Fitting a nanobody to a ketosteroid isomerase homolog

A binder at this site has to satisfy oily and charged surfaces at once. The target, a ketosteroid isomerase homolog from Chitinophaga niabensis, places aromatic side chains among acids, arginines and histidines. Covering nonpolar surface usually helps binding, while burying a polar group without a partner carries a cost.

The structures and binding outcomes here are all computed, and nothing has been measured.

The target sequence: MQRILLSIILPLLFALPLKAQKDSVQRVINKEVWVPFIKAFNEGNTEAFLAVHSKDVSRVVENSIWDYKEYAQHTREGNAAMKEHKQAQKLELRFTRRVVNGNRAYDVGYYKGTATDADGTSRSYYGKFTVLLRKEKGQWKILMDQDSPEDASEATFQKASPME

The starting nanobody: QVQLQESGGGLVQAGGSLRLSCAASGIILSINILAWYRQTPGKQRERIAIIYPSGSTNYVDSVKGRFTISRDDAKNTMYLQMNSLIPEDTAVYYCNLLRQLGIQFETFWGRGTQVTVSS

Folding the sequences together gives this model.
């Protein structure tokens, strides 16, 4: 009796509509990648920041593509400098396009950052991000990321969808 | 490619003045956090002056009132005016830039310039 009831319930749960299944995966990606990414970025926590990235990561910057080792070194140096200069950071992400297929995901959106310098002066900055993610050993990781300030503004950020 | 080049170091008598320059190529100084550091033998590198994109400045107590950090945006050059020099100011002086490009932060260092203050 108990085994039959569990079997009936389990198949119904796996038959969720395709959109609901994609929304559920995107919430897992938020929890495993984007929430800890934002927290680590704001805290200048190099280890926690790198932990959401694949060891195979490609970081696309203005004139180069960094592998994991290069990305780790630059992240460490940048965080150390921000700490020494007492710069505080607050990052917000919003999405315009999210796609999931199997163990791959593609996240496009805008970020708003607020930097507060030791003199109390704040400035906002914006960028567009494009990120490929891969599920690795049951966990989502950033496999490729690129961002640019081109065509990014408060207006484009406000039009994008908040993280759920 | 970003390059920072210090100049203006040398030998000076106590009580004298020097102006250090840091010329930059491949990067715009005025939108980044800029600093001067110095290092004496056997000690860690010390940040002594900082200038923010806003133009606000800060100094360590040992140089307040004697040193002035500034930048010339048209020449893409940072300066350290050093007055009332004392032998304890003898060090290698480095310019430093913290670049923010979106969410990416990078640091850049010059090669350093020697300042020697004789009594």
């Amino acid at each position: 009796m108990q085994r039959i009831l569990l079997s009936i319930i389990l198949p119904l749960l796996f038959a969720l509509p395709l959109k609901a299944q994609k929304d559920s995966v995107q919430r897992v990606i938020n929890k495993e990648v984007w929430v800890p990414f934002i927290k680590a970025f704001n805290e200048g926590n190099t280890e926690a920041f790198l932990a959401v990235h694949s060891k195979d990561v490609s970081r696309v910057v203005e004139n180069s593509i960094w592998d994991y080792k290069e990305y780790a070194q630059h992240t460490r140096e940048g965080n150390a400098a921000m700490k020494e200069h007492k710069q505080a950071q607050k990052l917000e992400l919003r999405f315009t396009r999210r796609v999931v297929n199997g163990n791959r995901a593609y996240d496009v959106g805008y970020y708003k950052g607020t930097a507060t310098d030791a003199d109390g002066t704040s400035r906002s900055y914006y960028g567009k991000f494009t990120v490929l993610l891969r599920k690795e050993k049951g966990q989502w990781k950033i496999l490729m990321d690129q961002d640019s300030p081109e065509d990014a503004s408060e207006a484009t950020f406000q039009k994008a969808s908040p993280m759920e | 490619q970003v390059q920072l080049q210090e100049s203006g170091g040398g030998l000076v008598q106590a009580g004298g003045s020097l102006r250090l320059s840091c010329a930059a190529s491949g990067i715009i100084l005025s939108i980044n956090i800029l600093a001067w550091y110095r290092q004496t033998p056997g000690k860690q590198r010390e940040r002594i002056a900082i200038i923010y994109p806003s133009g606000s400045t800060n100094y360590v107590d040992s140089v307040k009132g004697r040193f002035t950090i500034s930048r010339d945006d048209a020449k893409n050059t940072m300066y350290l005016q050093m007055n009332s020099l004392i032998p304890e100011d003898t060090a290698v002086y480095y310019c430093n830039l913290l670049r923010q490009l979106g969410i990416q932060f990078e640091t850049f260092w010059g090669r350093g310039t020697q300042v020697t203050v004789s009594s």

Residues are numbered sequentially along each chain, without an antibody numbering scheme. Each design is made from and compared with the baseline, the best design so far.

Does I50T leave predicted binding unchanged? The binder's Ile50, in CDR2, rests against the target's His85. Yes, it is about the same, and the starting design remains the baseline. Threonine only grazes the histidine, but the binder's Arg47 gains a salt bridge to the target's Glu84, which may compensate.

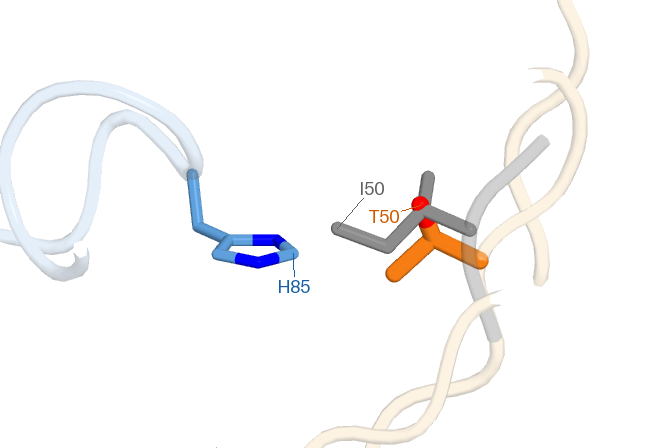
I50T beside the target's His85, with the old side chain gray, the new one orange and target residues blue. These views use one predicted model apiece and draw its polar contacts as dashes; the text follows the consensus of the predictions, so the two can differ.

Does L98N make the binder bind better? Leu98, in CDR3, lies against the target's helical Ala81 and His85. Yes, predicted binding goes up, and L98N joins the baseline. Asparagine stays against His85 and adds a hydrogen bond to it, probably suiting the polar ring better than leucine can. The binder's Gln100 also gains a hydrogen bond to the target's Gln89.

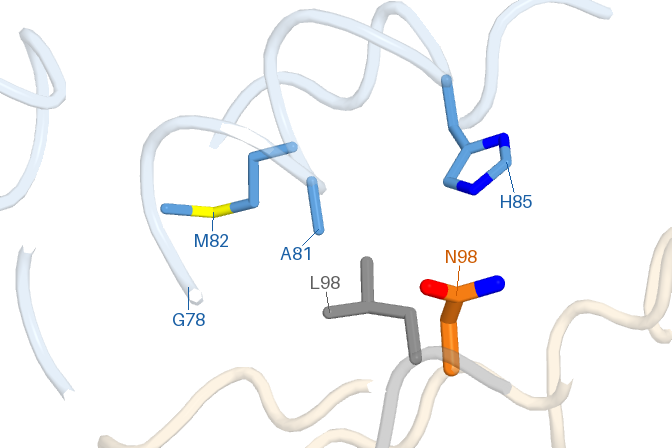
L98N with the target's Gly78, Ala81, Met82 and His85.

Is binding better with I33H? Ile33, in CDR1, just brushes the target's His85, Gln87 and Asp117. No, it is predicted to be far worse. Histidine hydrogen-bonds to Gln87 and Asp117, but the binder's framework residues Tyr37 and Arg47 lose contacts with His85. The ring may gain its partners by unsettling more useful ones.

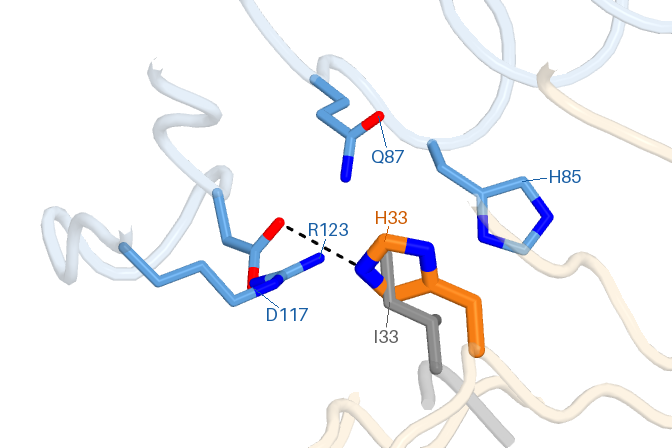
I33H with the target's His85, Gln87, Asp117 and Arg123.

How does Y52R affect binding? Tyr52, in CDR2, covers the target's Asp117, Ala118 and Asp119. Predicted binding is badly impaired, and no reliable bound arrangement emerges. Arginine looks like a natural partner for aspartates, but opposite charge is evidently not enough. The position may need nonpolar surface.

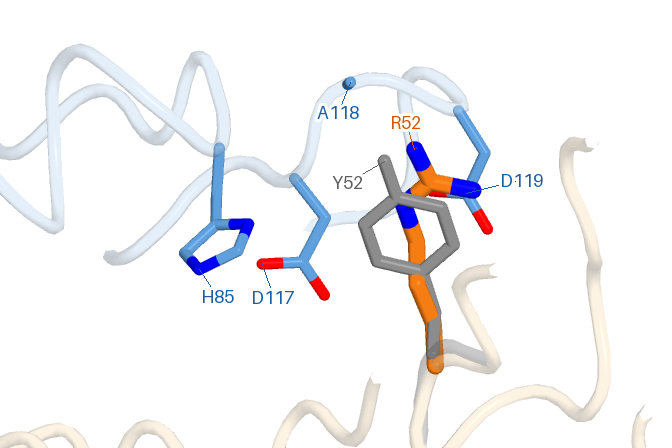
Y52R laid onto the baseline's pose, with the target's His85, Asp117, Ala118 and Asp119.

What's the outcome of S54V? The hydroxyl of CDR2's Ser54 hydrogen-bonds to the target's Asp119. The prediction is a reduction in binding. Valine only skims Asp119 and Thr121, and the binder's Tyr52 and Ser56 lose some contact with the same loop. The likely cost is removing a hydrogen-bond donor from beside a carboxylate.

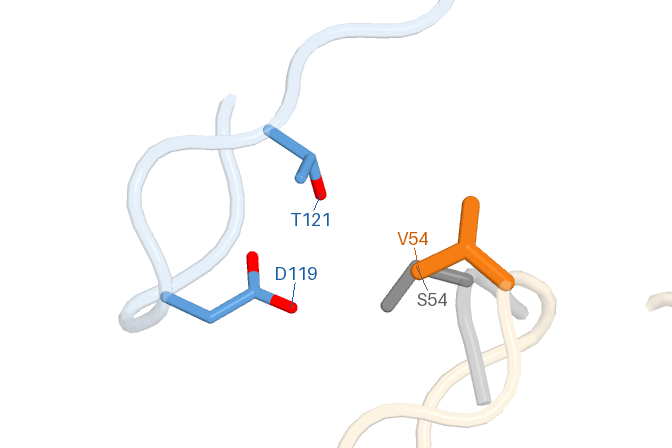
S54V with the target's Asp119 and Thr121.

Does I103L leave binding unchanged? Ile103, in CDR3, nestles against the target's Phe41, Arg59 and Tyr111, and its backbone hydrogen-bonds to Asp147. Yes, the prediction is about level, so isoleucine stays. Leucine keeps the backbone bond and trades Arg59 for the target's Phe37 and Leu91. This largely hydrophobic pocket seems to accept either shape.

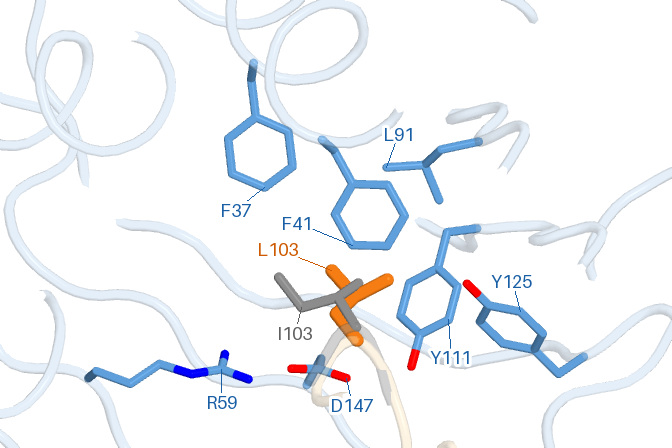
I103L among the target's Phe37, Phe41, Arg59, Leu91, Tyr111 and Asp147.

Does G102R strengthen binding? CDR3's Gly102 makes only glancing contact with the target's Tyr111, Tyr125 and Asp147. No, the design is predicted to bind worse. Arginine forms a salt bridge with Asp147 and reaches the target's Pro149, while contacts shift elsewhere, including the loss of Ile103's contact with the target's Arg59. The binder's loop may depend on glycine's small size or flexibility.

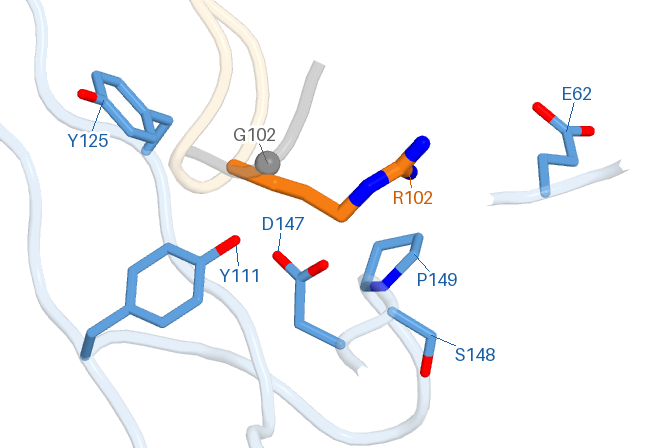
G102R with the target's Tyr111, Tyr125, Asp147 and Pro149.

Does the binder bind better with P53Q? Pro53, in CDR2, sits at the fringe of the target's Asp117 and Arg123. Yes, predicted binding is better, and P53Q is carried forward alongside L98N. Glutamine lies along Arg123 and hydrogen-bonds to it. Its longer reach and amide oxygen plausibly supply a partner that proline's ring cannot.

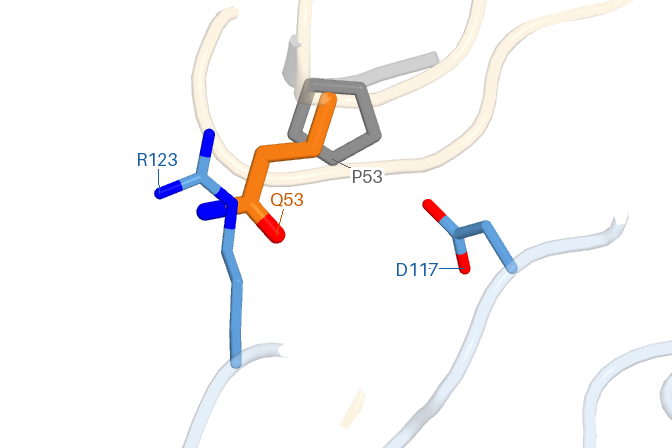
P53Q with the target's Asp117 and Arg123.

What does I33F do to binding? The binder's Ile33 still has only faint contact with the target's His85, Gln87 and Asp117. Predicted binding is severely impaired. Phenylalanine presses against His85 and Gln87, but the binder loses the hydrogen bonds from Arg47 to the target's Glu84 backbone and from Ser54 to Asp119. Both rings tried here disturb contacts elsewhere, suggesting limited room.

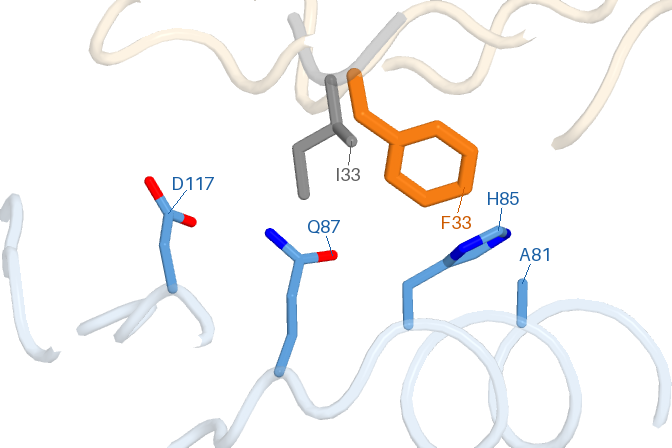
I33F with the target's Ala81, His85, Gln87 and Asp117.

What comes of N96R? Asn96, at the base of CDR3, hydrogen-bonds to the target's His85. There is no meaningful shift in predicted binding, and the baseline stands. Arginine swaps that bond for a salt bridge with the target's Glu84, while a few other contacts rearrange. It looks like an even exchange.

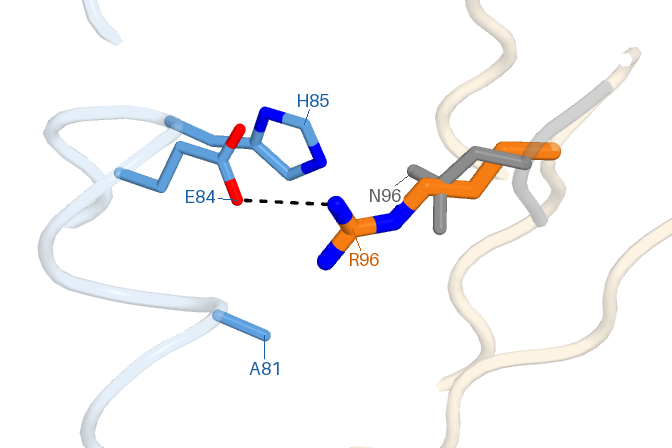
N96R with the target's Ala81, Glu84 and His85.

Does Y52Q leave binding unchanged? The binder's Tyr52 lies across the target's Asp117, Ala118 and Asp119. No, predicted binding falls sharply, with no trustworthy placement of the binder. An amide could in principle bond to the aspartates, but like arginine it may be a poor substitute for the ring's nonpolar face.

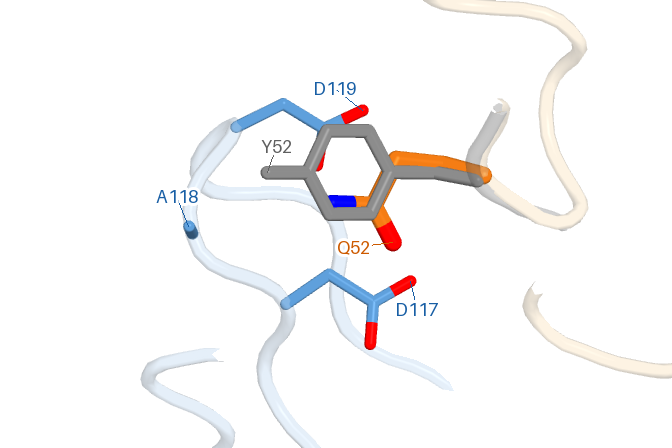
Y52Q laid onto the baseline's pose, with the target's Asp117, Ala118 and Asp119.

Does I33V + N98H + I103V improve binding? On the binder, Ile33 grazes the target's His85, Gln87 and Asp117, and Asn98 hydrogen-bonds to His85. Ile103 sits against Phe41, Arg59, Tyr111 and Asp147. No, the prediction is far worse, and the complex is too uncertain to read. Valine might underfill the pocket or histidine might crowd His85, but no edit can be singled out.

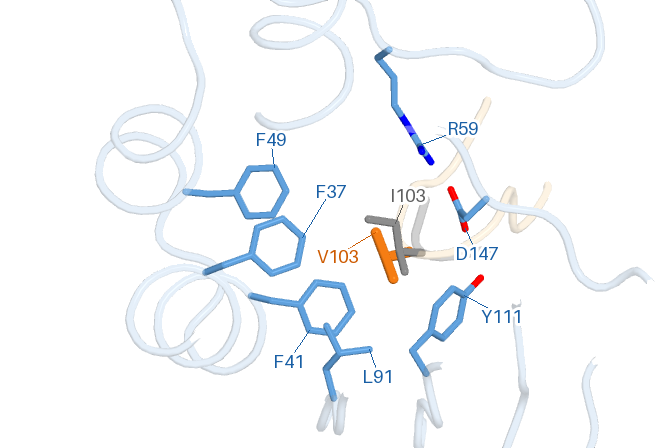
The I103V edit of this design, with the target's Phe37, Phe41, Phe49, Arg59, Leu91, Tyr111 and Asp147.

Is the binder better with Y52T? Its Tyr52 spans the target's Asp117, Ala118 and Asp119. No, predicted binding is much worse, again without a dependable bound structure. Threonine retains a hydroxyl but little of the bulk, which fits the idea that sizeable nonpolar surface matters here.

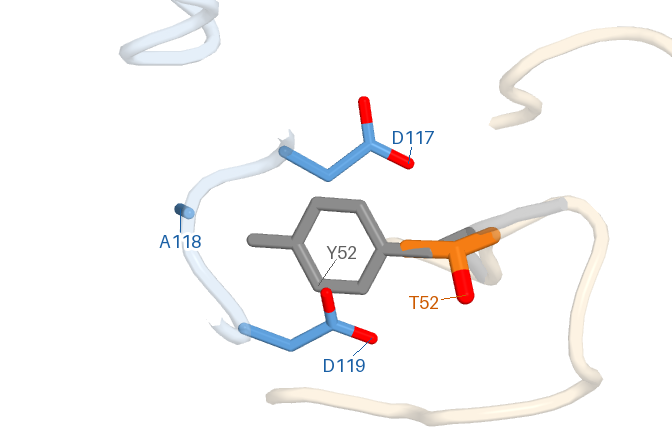
Y52T laid onto the baseline's pose, with the target's Asp117, Ala118 and Asp119.

How does binding respond to I50L? The binder's Ile50 leans on the target's His85. Predicted binding is heavily impaired. Leucine still meets His85, but the binder's Tyr37 loses that contact, and Tyr52 gives up Ala118 and Asp119 while bonding to the His85 backbone. Isoleucine and the tolerated threonine both branch at the beta carbon, so shape may matter more than greasiness.

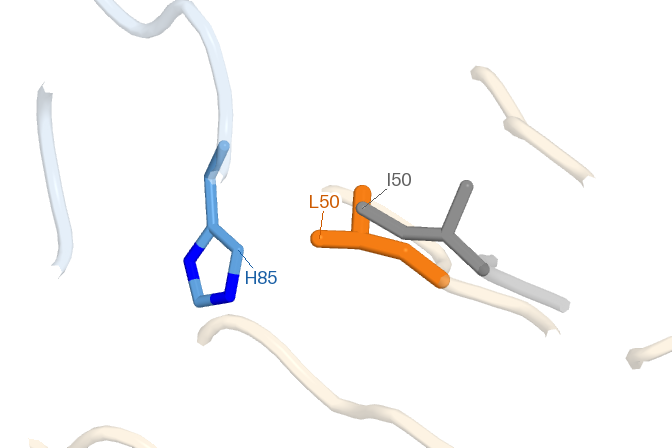
I50L beside the target's His85.

What's the outcome of Y52L + Q53P + L101K? Tyr52 covers the target's Asp117 through Asp119, Gln53 hydrogen-bonds to Arg123, and CDR3's Leu101 only skirts Glu62. The prediction is an improvement, and all three edits enter the baseline, returning position 53 to proline.

Lysine forms a salt bridge with Glu62, leucine stays against Asp119, and proline gives up the Arg123 bond. The salt bridge is a plausible source of the gain, though no design isolates it. Leucine's presence suggests that position 52 can do without a ring if it stays bulky and nonpolar, at least in this combination.

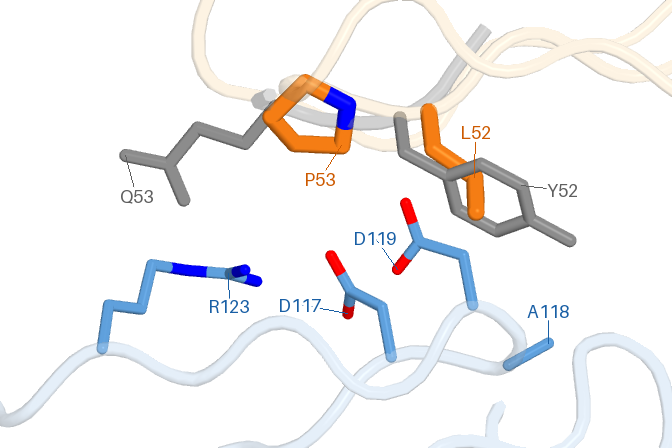
The Y52L + Q53P edits of this design, with the target's Asp117, Ala118, Asp119 and Arg123.

Does I103L leave binding unchanged on this baseline? The binder's Ile103 touches the target's Phe41, Arg59 and Tyr111. Yes, predicted binding holds roughly steady, and isoleucine is kept. Leucine again trades Arg59 for Phe37 and Leu91, reinforcing the impression that the two side chains fill this pocket comparably.

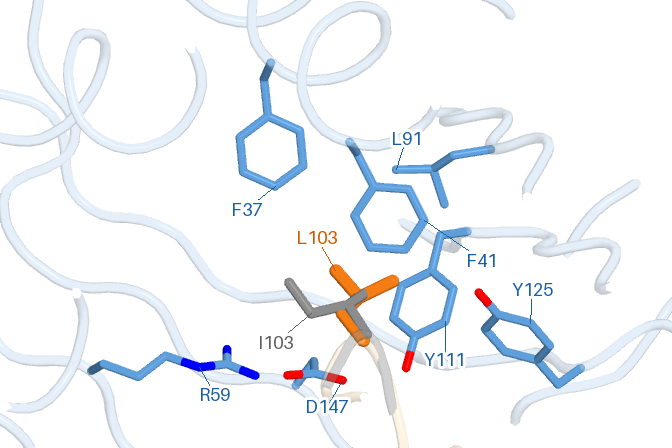
I103L among the target's Phe37, Phe41, Arg59, Leu91 and Tyr111.

Does F105Y help the binder bind? Phe105, in CDR3, lies over the target's Gly78, Ala81, Met82 and Gln87. No, binding is predicted to be worse. Tyrosine touches the same residues and gains no hydrogen bond, while the binder's Tyr37 and Arg47 rearrange around the target's Glu84 and His85. The added hydroxyl may be poorly accommodated on this mostly nonpolar patch.

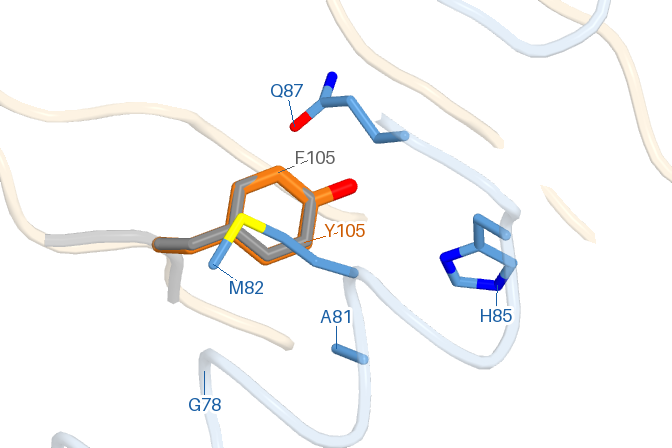
F105Y with the target's Gly78, Ala81, Met82, His85 and Gln87.

The best design overall differs from the start by Y52L + L98N + L101K. It is predicted to bind far better than the starting nanobody, with a confidently modelled interface.

Its sequence: QVQLQESGGGLVQAGGSLRLSCAASGIILSINILAWYRQTPGKQRERIAIILPSGSTNYVDSVKGRFTISRDDAKNTMYLQMNSLIPEDTAVYYCNLNRQKGIQFETFWGRGTQVTVSS

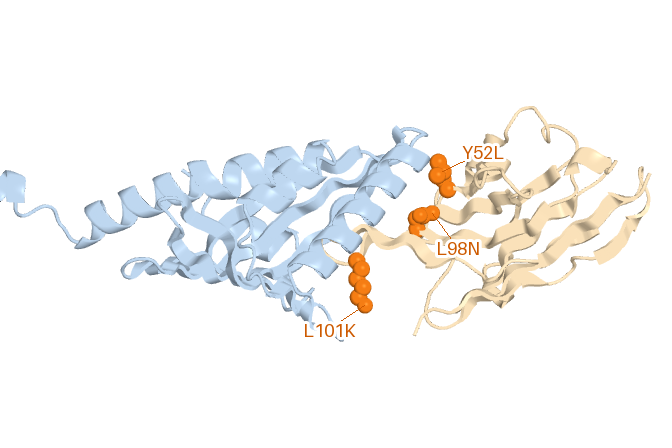
The final complex, with the target pale blue, the binder pale orange and side chains that differ from the start as orange spheres.

The predictions favor a binder that surrounds the target's Glu84 and His85 with polar partners: Tyr37, Arg47 and especially Asn98. Beside them, binder position 50 prefers a beta-branched side chain, and position 33 does better with isoleucine than with a ring.

In CDR3, they favor isoleucine or leucine at 103 for the pocket around the target's Phe41 and Tyr111, phenylalanine at 105 over Gly78, Ala81 and Met82, and glycine at 102. Lys101 pairs with the target's Glu62, though its own contribution is unresolved. Gln100, never varied, bonds to the target's Gln89 and Tyr125.

At the target's Asp119 loop, they favor serine at binder position 54 and a sizeable hydrophobic residue, tyrosine or leucine, at 52. Glutamine at 53 offers a helpful but optional link to the target's Arg123.

The changes to avoid, on these predictions, are arginine, glutamine or threonine at 52, histidine or phenylalanine at 33, leucine at 50, valine at 54, arginine at 102 and tyrosine at 105. A new hydrogen bond or salt bridge seems to pay here only when the surrounding fit survives it.